The target is a steroid delta-isomerase from Cytophagales, possibly one domain of it: MKYVIALLILLPTLGYSQTPTELADLQLKGYNERNIELFLEAYSDTVKVYNFPNQLMYTGKTTMRQNYAGMFTNLPDLHCTIKSRVVVGNTVIDEEQVLFRKGQPEFHAVAIYKIANGKIQEVYFIAER

The starting design is a 63-residue minibinder: MTKEELRKELIEELDEAIEIMKDNPELVKELKQAKEYIENISDENLEEGADFLKELMVAYMGR

This is the structural model for those sequences.
């Protein structure tokens, strides 16, 4: 009995990998601080980014860096607010509201993150029509 | 909003995105292609084209 309890306590420290919600929050923090290296930390090197449901837009952190760097450099008011979140296993679904520039209407969308191997492996975006 | 006003606004948004992303030539190429698409699509199809473009821009440029 005491060895089972000790093993259970030890497992969280030995499995020091981020949970799905911690990874979603890590990239959100990077986004809201406009910190490209912090943002990219949450993603696998081979991440796939889709327009929902199945249109692959790009693959890989190198392209992701290229696609986000301009906004982080040029939009000092960039901010994403999470309006609601659903978590099912290794899937995180965020309802987002994004301010690109002060004084402009915010953008409303959904992002779906799929986590495996301690990193975000897939992202699906649903834009509000 | 008239179709003419919507088209003008979309083109202005695309021109702004091109400037924001000017150091990413592959994305600029995609944005210029999107601009040409908006310039040439009929008024009848403009709203559907705008929705398609917004979906692509979210996925390319982040949320």
């Amino acid at each position: 009995m005491k060895y089972v309890i000790a093993l259970l306590i030890l497992l969280p420290t030995l499995g020091y990998s981020q949970t799905p919600t911690e990874l979603a929050d890590l990239q959100l923090k990077g986004y809201n601080e406009r910190n490209i290296e912090l943002f990219l930390e949450a993603y696998s090197d081979t991440v796939k980014v889709y327009n929902f449901p199945n249109q692959l837009m790009y693959t890989g952190k190198t392209t992701m860096r290229q696609n986000y760097a301009g906004m982080f450099t040029n939009l000092p008011d960039l901010h994403c607010t999470i309006k609601s979140r659903v978590v099912v296993g290794n899937t995180v679904i965020d309802e987002e509201q994004v301010l690109f520039r002060k004084g402009q209407p915010e953008f409303h969308a959904v992002a779906i993150y799929k986590i495996a191997n301690g990193k975000i492996q897939e992202v699906y975006f649903i834009a509000e029509r | 909003m008239t179709k003419e006003e919507l088209r003008k606004e979309l083109i202005e948004e695309l021109d702004e995105a091109i400037e924001i992303m000017k150091d990413n030539p592959e994305l600029v190429k995609e944005l210029k292609q999107a601009k040409e698409y908006i310039e040439n699509i009929s008024d009848e199809n403009l709203e559907e084209g705008a929705d398609f473009l917004k979906e692509l821009m979210v996925a390319y440029m982040g949320r």

Nothing here has been made or tested; every structure and outcome is computed.

The binder docks mainly through its first and third helices. In the first, E16 forms a salt bridge with target R101, and I20 rests on target G70, M71 and L75. In the third, E55 pairs with target R129, V58 meets target F107 and F125, and L56, A59 and Y60 lie against target M57. The binder's last residue, R63, reaches target Q27, Y31 and E96. Each mutant is compared with the parent sequence, the best design so far.

Claim: L to T at position 56 with Y to V at position 60 makes a better binder. Agree or disagree?

Result: Disagree; predicted binding is worse, and the mutant cannot be placed reliably. Both original side chains cover target M57, which shorter, beta-branched replacements may do poorly.

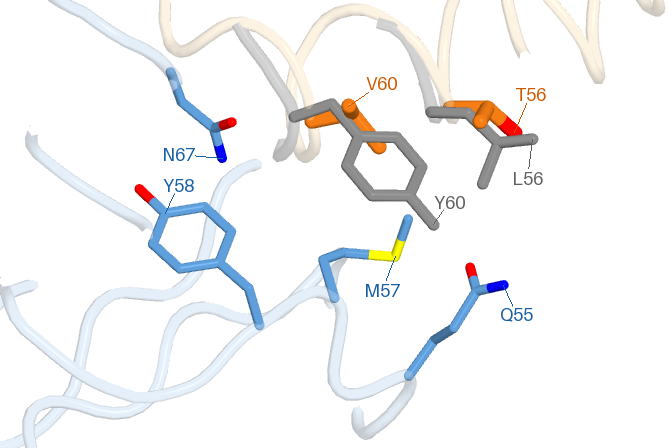
Positions 56 (L to T) and 60 (Y to V) near target M57 and N67, with old side chains gray, new ones orange and target residues blue. The close-ups each come from a single predicted structure, whose polar contacts are dashed; the text counts only contacts that most of the models share.

Do E to L at position 16 and E to I at position 55 bring about stronger binding?

Result: No, modelled binding weakens, and the docking becomes uncertain. Hydrocarbon side chains cannot keep the glutamates' salt bridges to target R101 and R129.

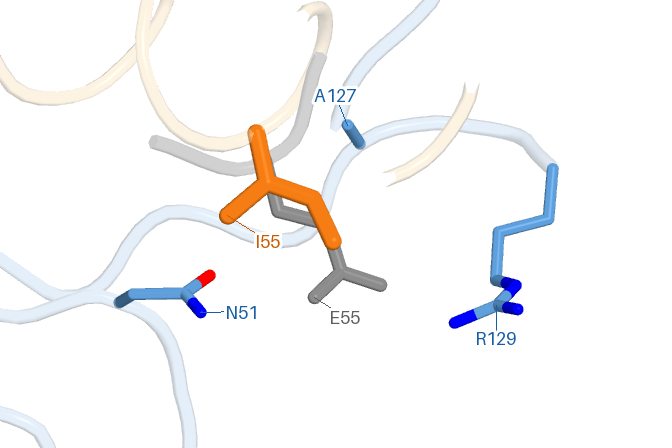
E to I at position 55, near target N51, A127 and R129.

I'm tempted to drop the mutant with I to E at position 20, L to F at 56, Y to R at 60 and G to E at 62. Would that mean missing a better binder?

Result: No, predicted binding declines, with no dependable placement. Charges arriving beside target M57, M71 and L75 may be costly on such greasy surfaces.

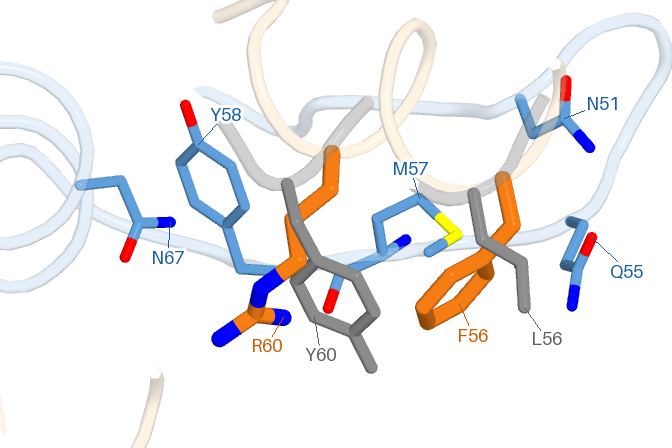
Positions 56 (L to F) and 60 (Y to R), overlaid on the parent's pose near target M57 and Y58.

Claim: L to F at position 56 with R to G at position 63 improves binding. Agree or disagree?

Result: Agree, predicted binding is far better, and this becomes the parent sequence. Binder R63 had a salt bridge to target E96; G63 instead hydrogen-bonds through its backbone to target Q27, E96 and Y113. Binder V58 gains target A109 and A127, while F56 only grazes target M57. Shedding the long arginine may let the tail seat better, though neither substitution is tried alone.

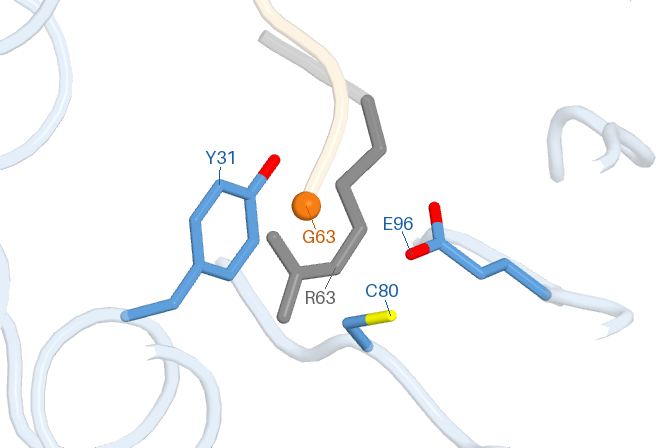
R to G at position 63 near target Y31, C80 and E96, with the earlier binder overlaid on the mutant's pose.

Do I to R at position 20 and E to R at position 55 strengthen binding?

Result: No, computed binding weakens sharply. Binder R20 keeps target L75 but loses M71 and the backbone bond to N74. In this mutant, binder R55 also puts a positive charge near target R129, where a salt bridge used to be.

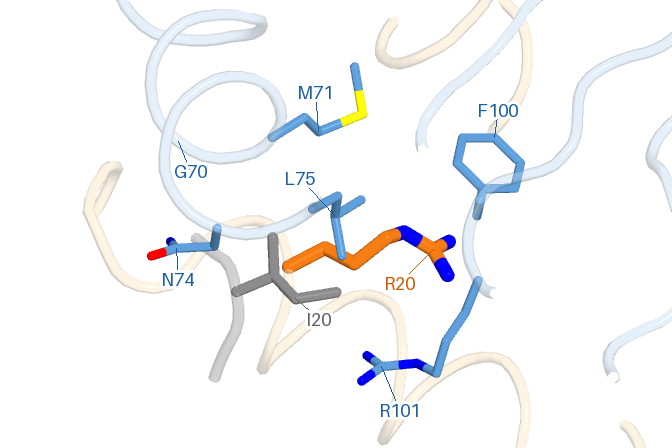
I to R at position 20, near target M71, N74 and L75.

Suppose I drop the mutant with Y to A at position 60 and G to Y at position 62. Would I miss a better binder?

Result: No, predicted binding falls steeply, and no convincing complex emerges. Alanine removes the ring lying on target M57, Y58 and N67, while tyrosine may crowd the spot where binder G62 bonds to target Y68.

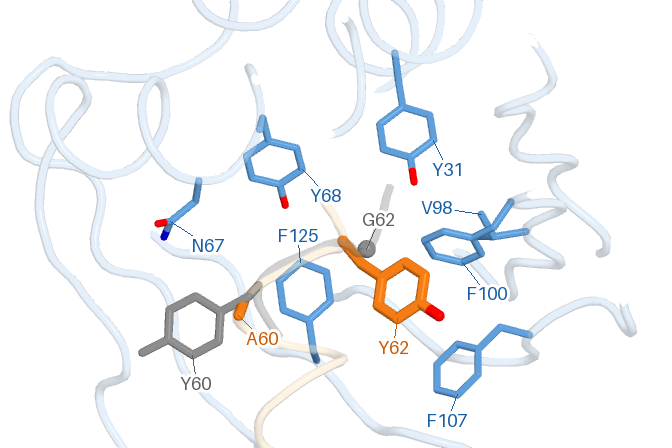
Positions 60 (Y to A) and 62 (G to Y), near target Y31, N67 and Y68.

Claim: E to R at position 55, M to L at 57, Y to K at 60 and M to F at 61 make a better binder. Agree or disagree?

Result: Disagree; it is expected to bind worse. Binder F61 preserves methionine's contacts with target Y31, M71 and F100. But binder K60 only skims the tyrosine's patch, L57 has no lasting contact, and R55 gives up the bridge to target R129.

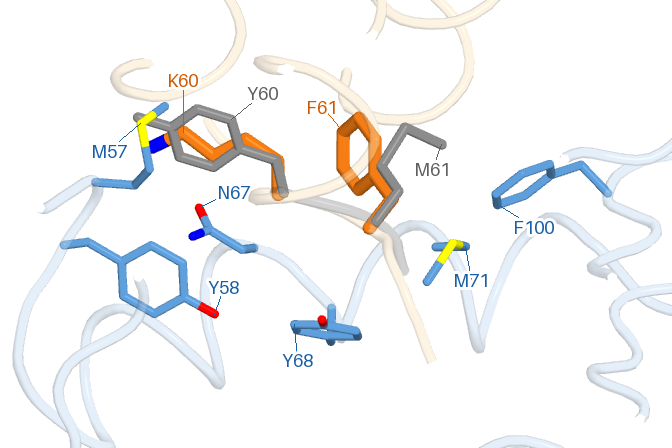
Positions 60 (Y to K) and 61 (M to F), near target Y58, M71 and F100.

Do E to R at position 16, M to P at 21, N to L at 24 and A to R at 59 yield stronger binding?

Result: No, predicted binding is far weaker, and the placement is unreliable. Proline may disrupt the first helix, leucine cannot reproduce binder N24's side-chain hydrogen bonds to target Q66 and N67, and arginine may not fit against target M57.

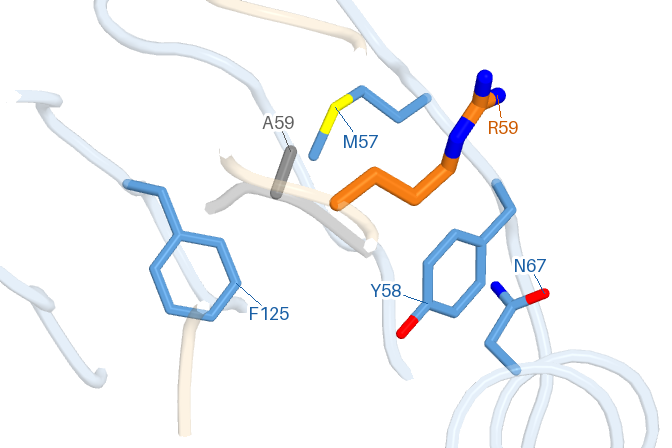
A to R at position 59, near target M57, Y58 and F125.

I'm tempted to skip E to S at position 55 with Y to P at position 60. Would a better binder slip by?

Result: No, modelled binding drops a long way, with no settled pose. Serine forfeits the bridge to target R129, and proline removes the ring on target M57 and Y58 while probably distorting the third helix.

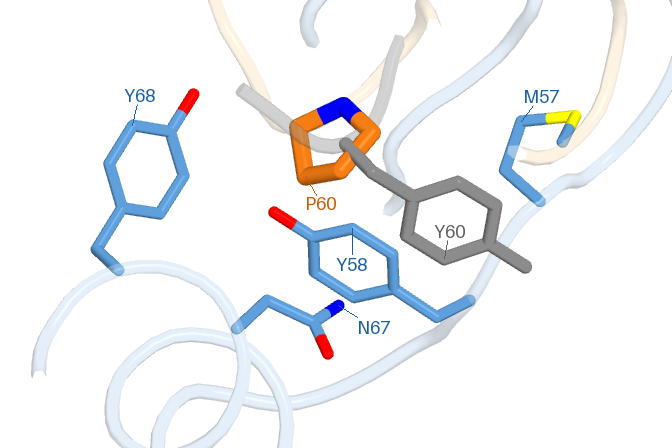
Y to P at position 60, near target M57, Y58 and N67.

Claim: Y to L at position 60 with G to H at position 62 improves on the parent sequence. Agree or disagree?

Result: Disagree; predicted binding is worse. Binder H62 reaches target E96, V98, F107, A109 and F125, but L60 retains only target Y58, and G63 loses its bond to target E96. New contacts need not add up to a gain.

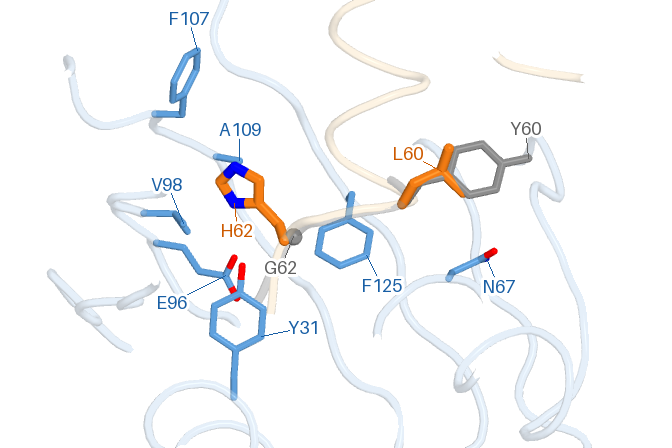
Positions 60 (Y to L) and 62 (G to H), near target E96, V98 and F125.

Do I to F at position 20, M to V at 21, Y to M at 60 and G to L at 63 tighten binding?

Result: No, computed binding is much weaker, and the docking is doubtful. Leucine may keep the binder's terminal backbone from target Q27, E96 and Y113, although the other substitutions could also be responsible.

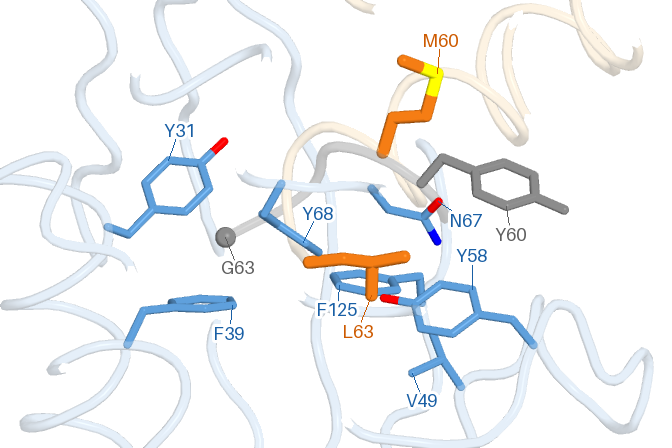
Positions 60 (Y to M) and 63 (G to L), overlaid on the parent's pose near target Y31, Y58 and Y68.

Say I discard the mutant with M to Q at position 21, D to Y at 51, K to R at 54 and E to R at 55. Would I lose a better binder?

Result: Yes, keep it; predicted binding improves, making this the parent sequence. Binder Q21 trades packing on target M71 for a hydrogen bond to the backbone of target N67. Binder Y51 lies along target E128 and R129, and R54 keeps lysine's contacts. Binder R55 bonds to target N51 and Q55, while binder E48 takes over the bridge to target R129. That handover may explain why R55 is accommodated here, after appearing in weaker mutants.

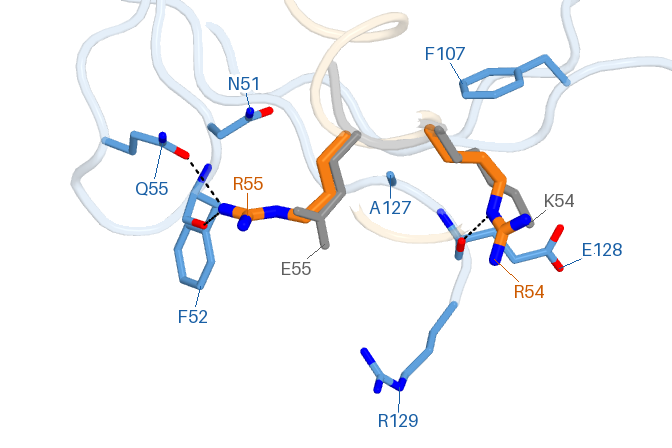
Positions 54 (K to R) and 55 (E to R), near target N51, Q55 and E128.

Claim: E to F at position 16 with A to G at position 59 gives a better binder. Agree or disagree?

Result: Agree, it is predicted to bind better and becomes the parent sequence. Binder F16 gives up a salt bridge to target R101 but packs against that arginine and target L75. Binder G59 merely brushes target M57, yet binder V58 regains target A109, perhaps because the helix settles closer.

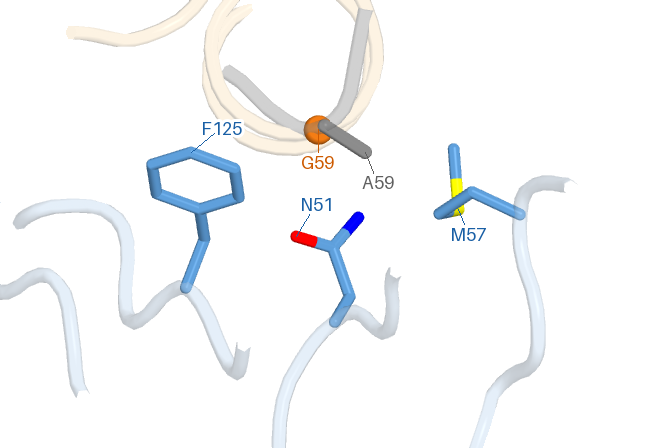
A to G at position 59, near target N51, M57 and F125.

Do F to L at position 56 and G to A at position 62 bring stronger binding?

Result: Yes, modelled binding strengthens, and both are carried forward. Binder position 56 makes only glancing contact either way. Binder A62 keeps the backbone bond to target Y68 and adds packing on target F125, suggesting that a methyl group suits this space. Binder F16 also gains target F100.

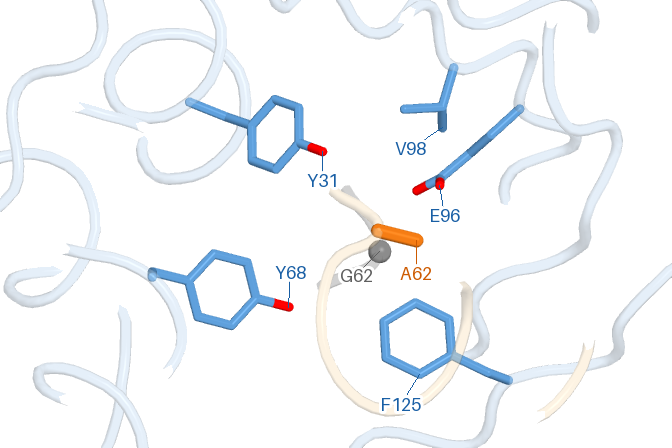
G to A at position 62, near target Y68, V98 and F125.

I'm tempted to leave out I to V at position 20 with Y to T at position 60. Would that cost us a better binder?

Result: No, predicted binding is about the same, so the parent sequence stays. Binder V20 still covers target M71 and L75. Binder T60 hardly reaches target M57 and Y58, a loss that makes the tie hard to explain but suggests the ring is dispensable here.

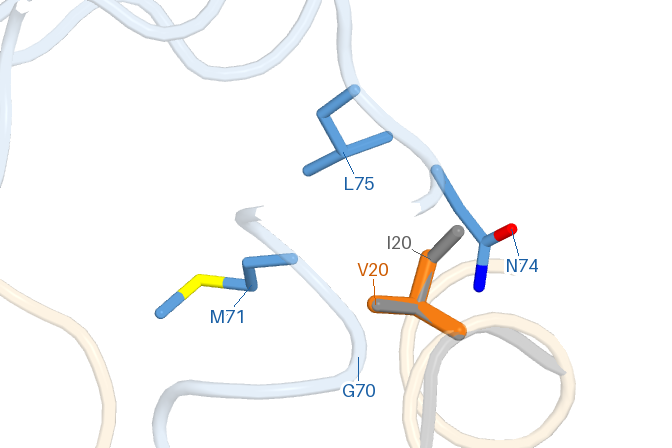
I to V at position 20, near target G70, M71 and L75.

Claim: F to Y at position 16 with Y to W at position 60 binds better. Agree or disagree?

Result: Disagree; computed binding is worse. Binder Y16 loses target F100, and W60 loses target Y58. Both remain aromatic, so exact shape may matter.

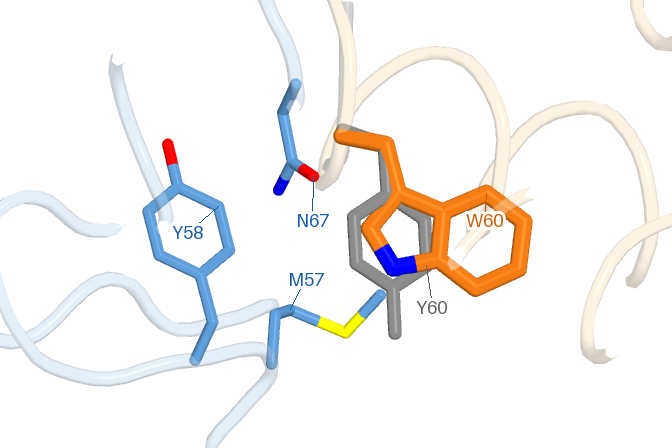
Y to W at position 60, near target M57, Y58 and N67.

Do E to A at position 4 and M to I at position 57 strengthen binding?

Result: No; predicted binding roughly matches the parent sequence, which stays. Binder position 4 is outside the interface. Binder I57 keeps target F107 and gains target F100 as binder F16 loses it, plausibly an even trade.

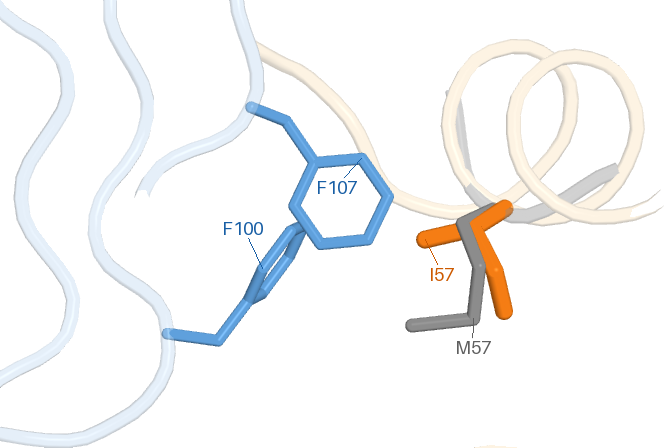
M to I at position 57, near target F100 and F107.

Suppose I set aside Y to H at position 51 with L to M at position 56. Would I miss a better binder?

Result: No, predicted binding declines. Binder M56 is as peripheral as leucine, while the smaller H51 loses target A127 and E128. The bonds from binder E48 to target R129 and from binder R54 to target E128 also disappear, so tyrosine may help organize this edge.

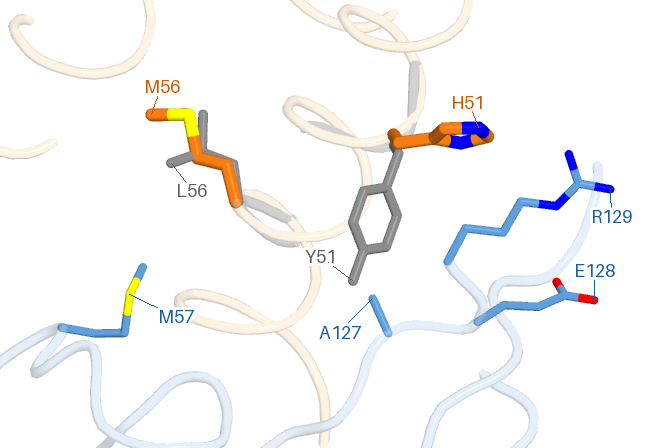
Positions 51 (Y to H) and 56 (L to M), near target M57, E128 and R129.

The best design overall, predicted to bind far better than the start and with a confidently modelled interface, is: MTKEELRKELIEELDFAIEIQKDNPELVKELKQAKEYIENISDENLEEGAYFLRRLMVGYMAG

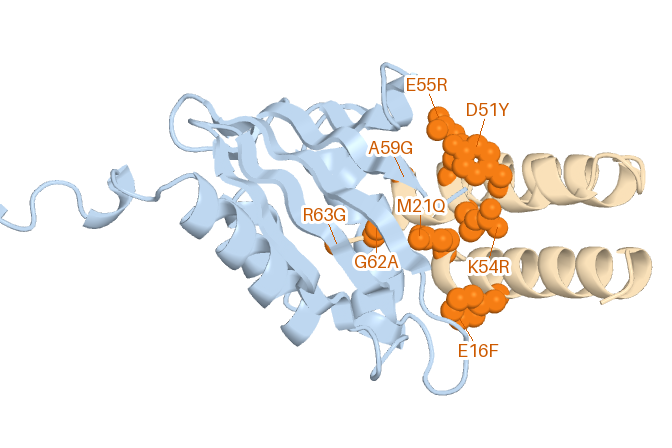
The final complex, with the target pale blue, the binder pale orange and side chains that differ from the start as orange spheres.

So what does this target want? Since substitutions always come in groups, single-position preferences are inferences. The predictions favor a compact binder tail: A62 against target F125, and G63 offering its backbone to target Q27 and Y113. They favor hydrophobic side chains nearby, with binder V58 on target A109, F125 and A127, and binder M61 on target M71 and F100, alongside a small G59. Binder Y60 covers target M57 and Y58, though threonine is tolerated in one mutant.

On the first helix, they favor F16 and I or V at position 20 around target L75, with polar Q21 and neighboring N24 bonding to target N67. At the edges, binder E13 and E48 pair with target R101 and R129, while binder Y51, R54 and R55 engage target A127, E128 and N51.

The predictions discourage large side chains at binder positions 59, 62 and 63, charge at 20 or 60, proline in the contacting helices, and leaving target R129 without an acidic partner.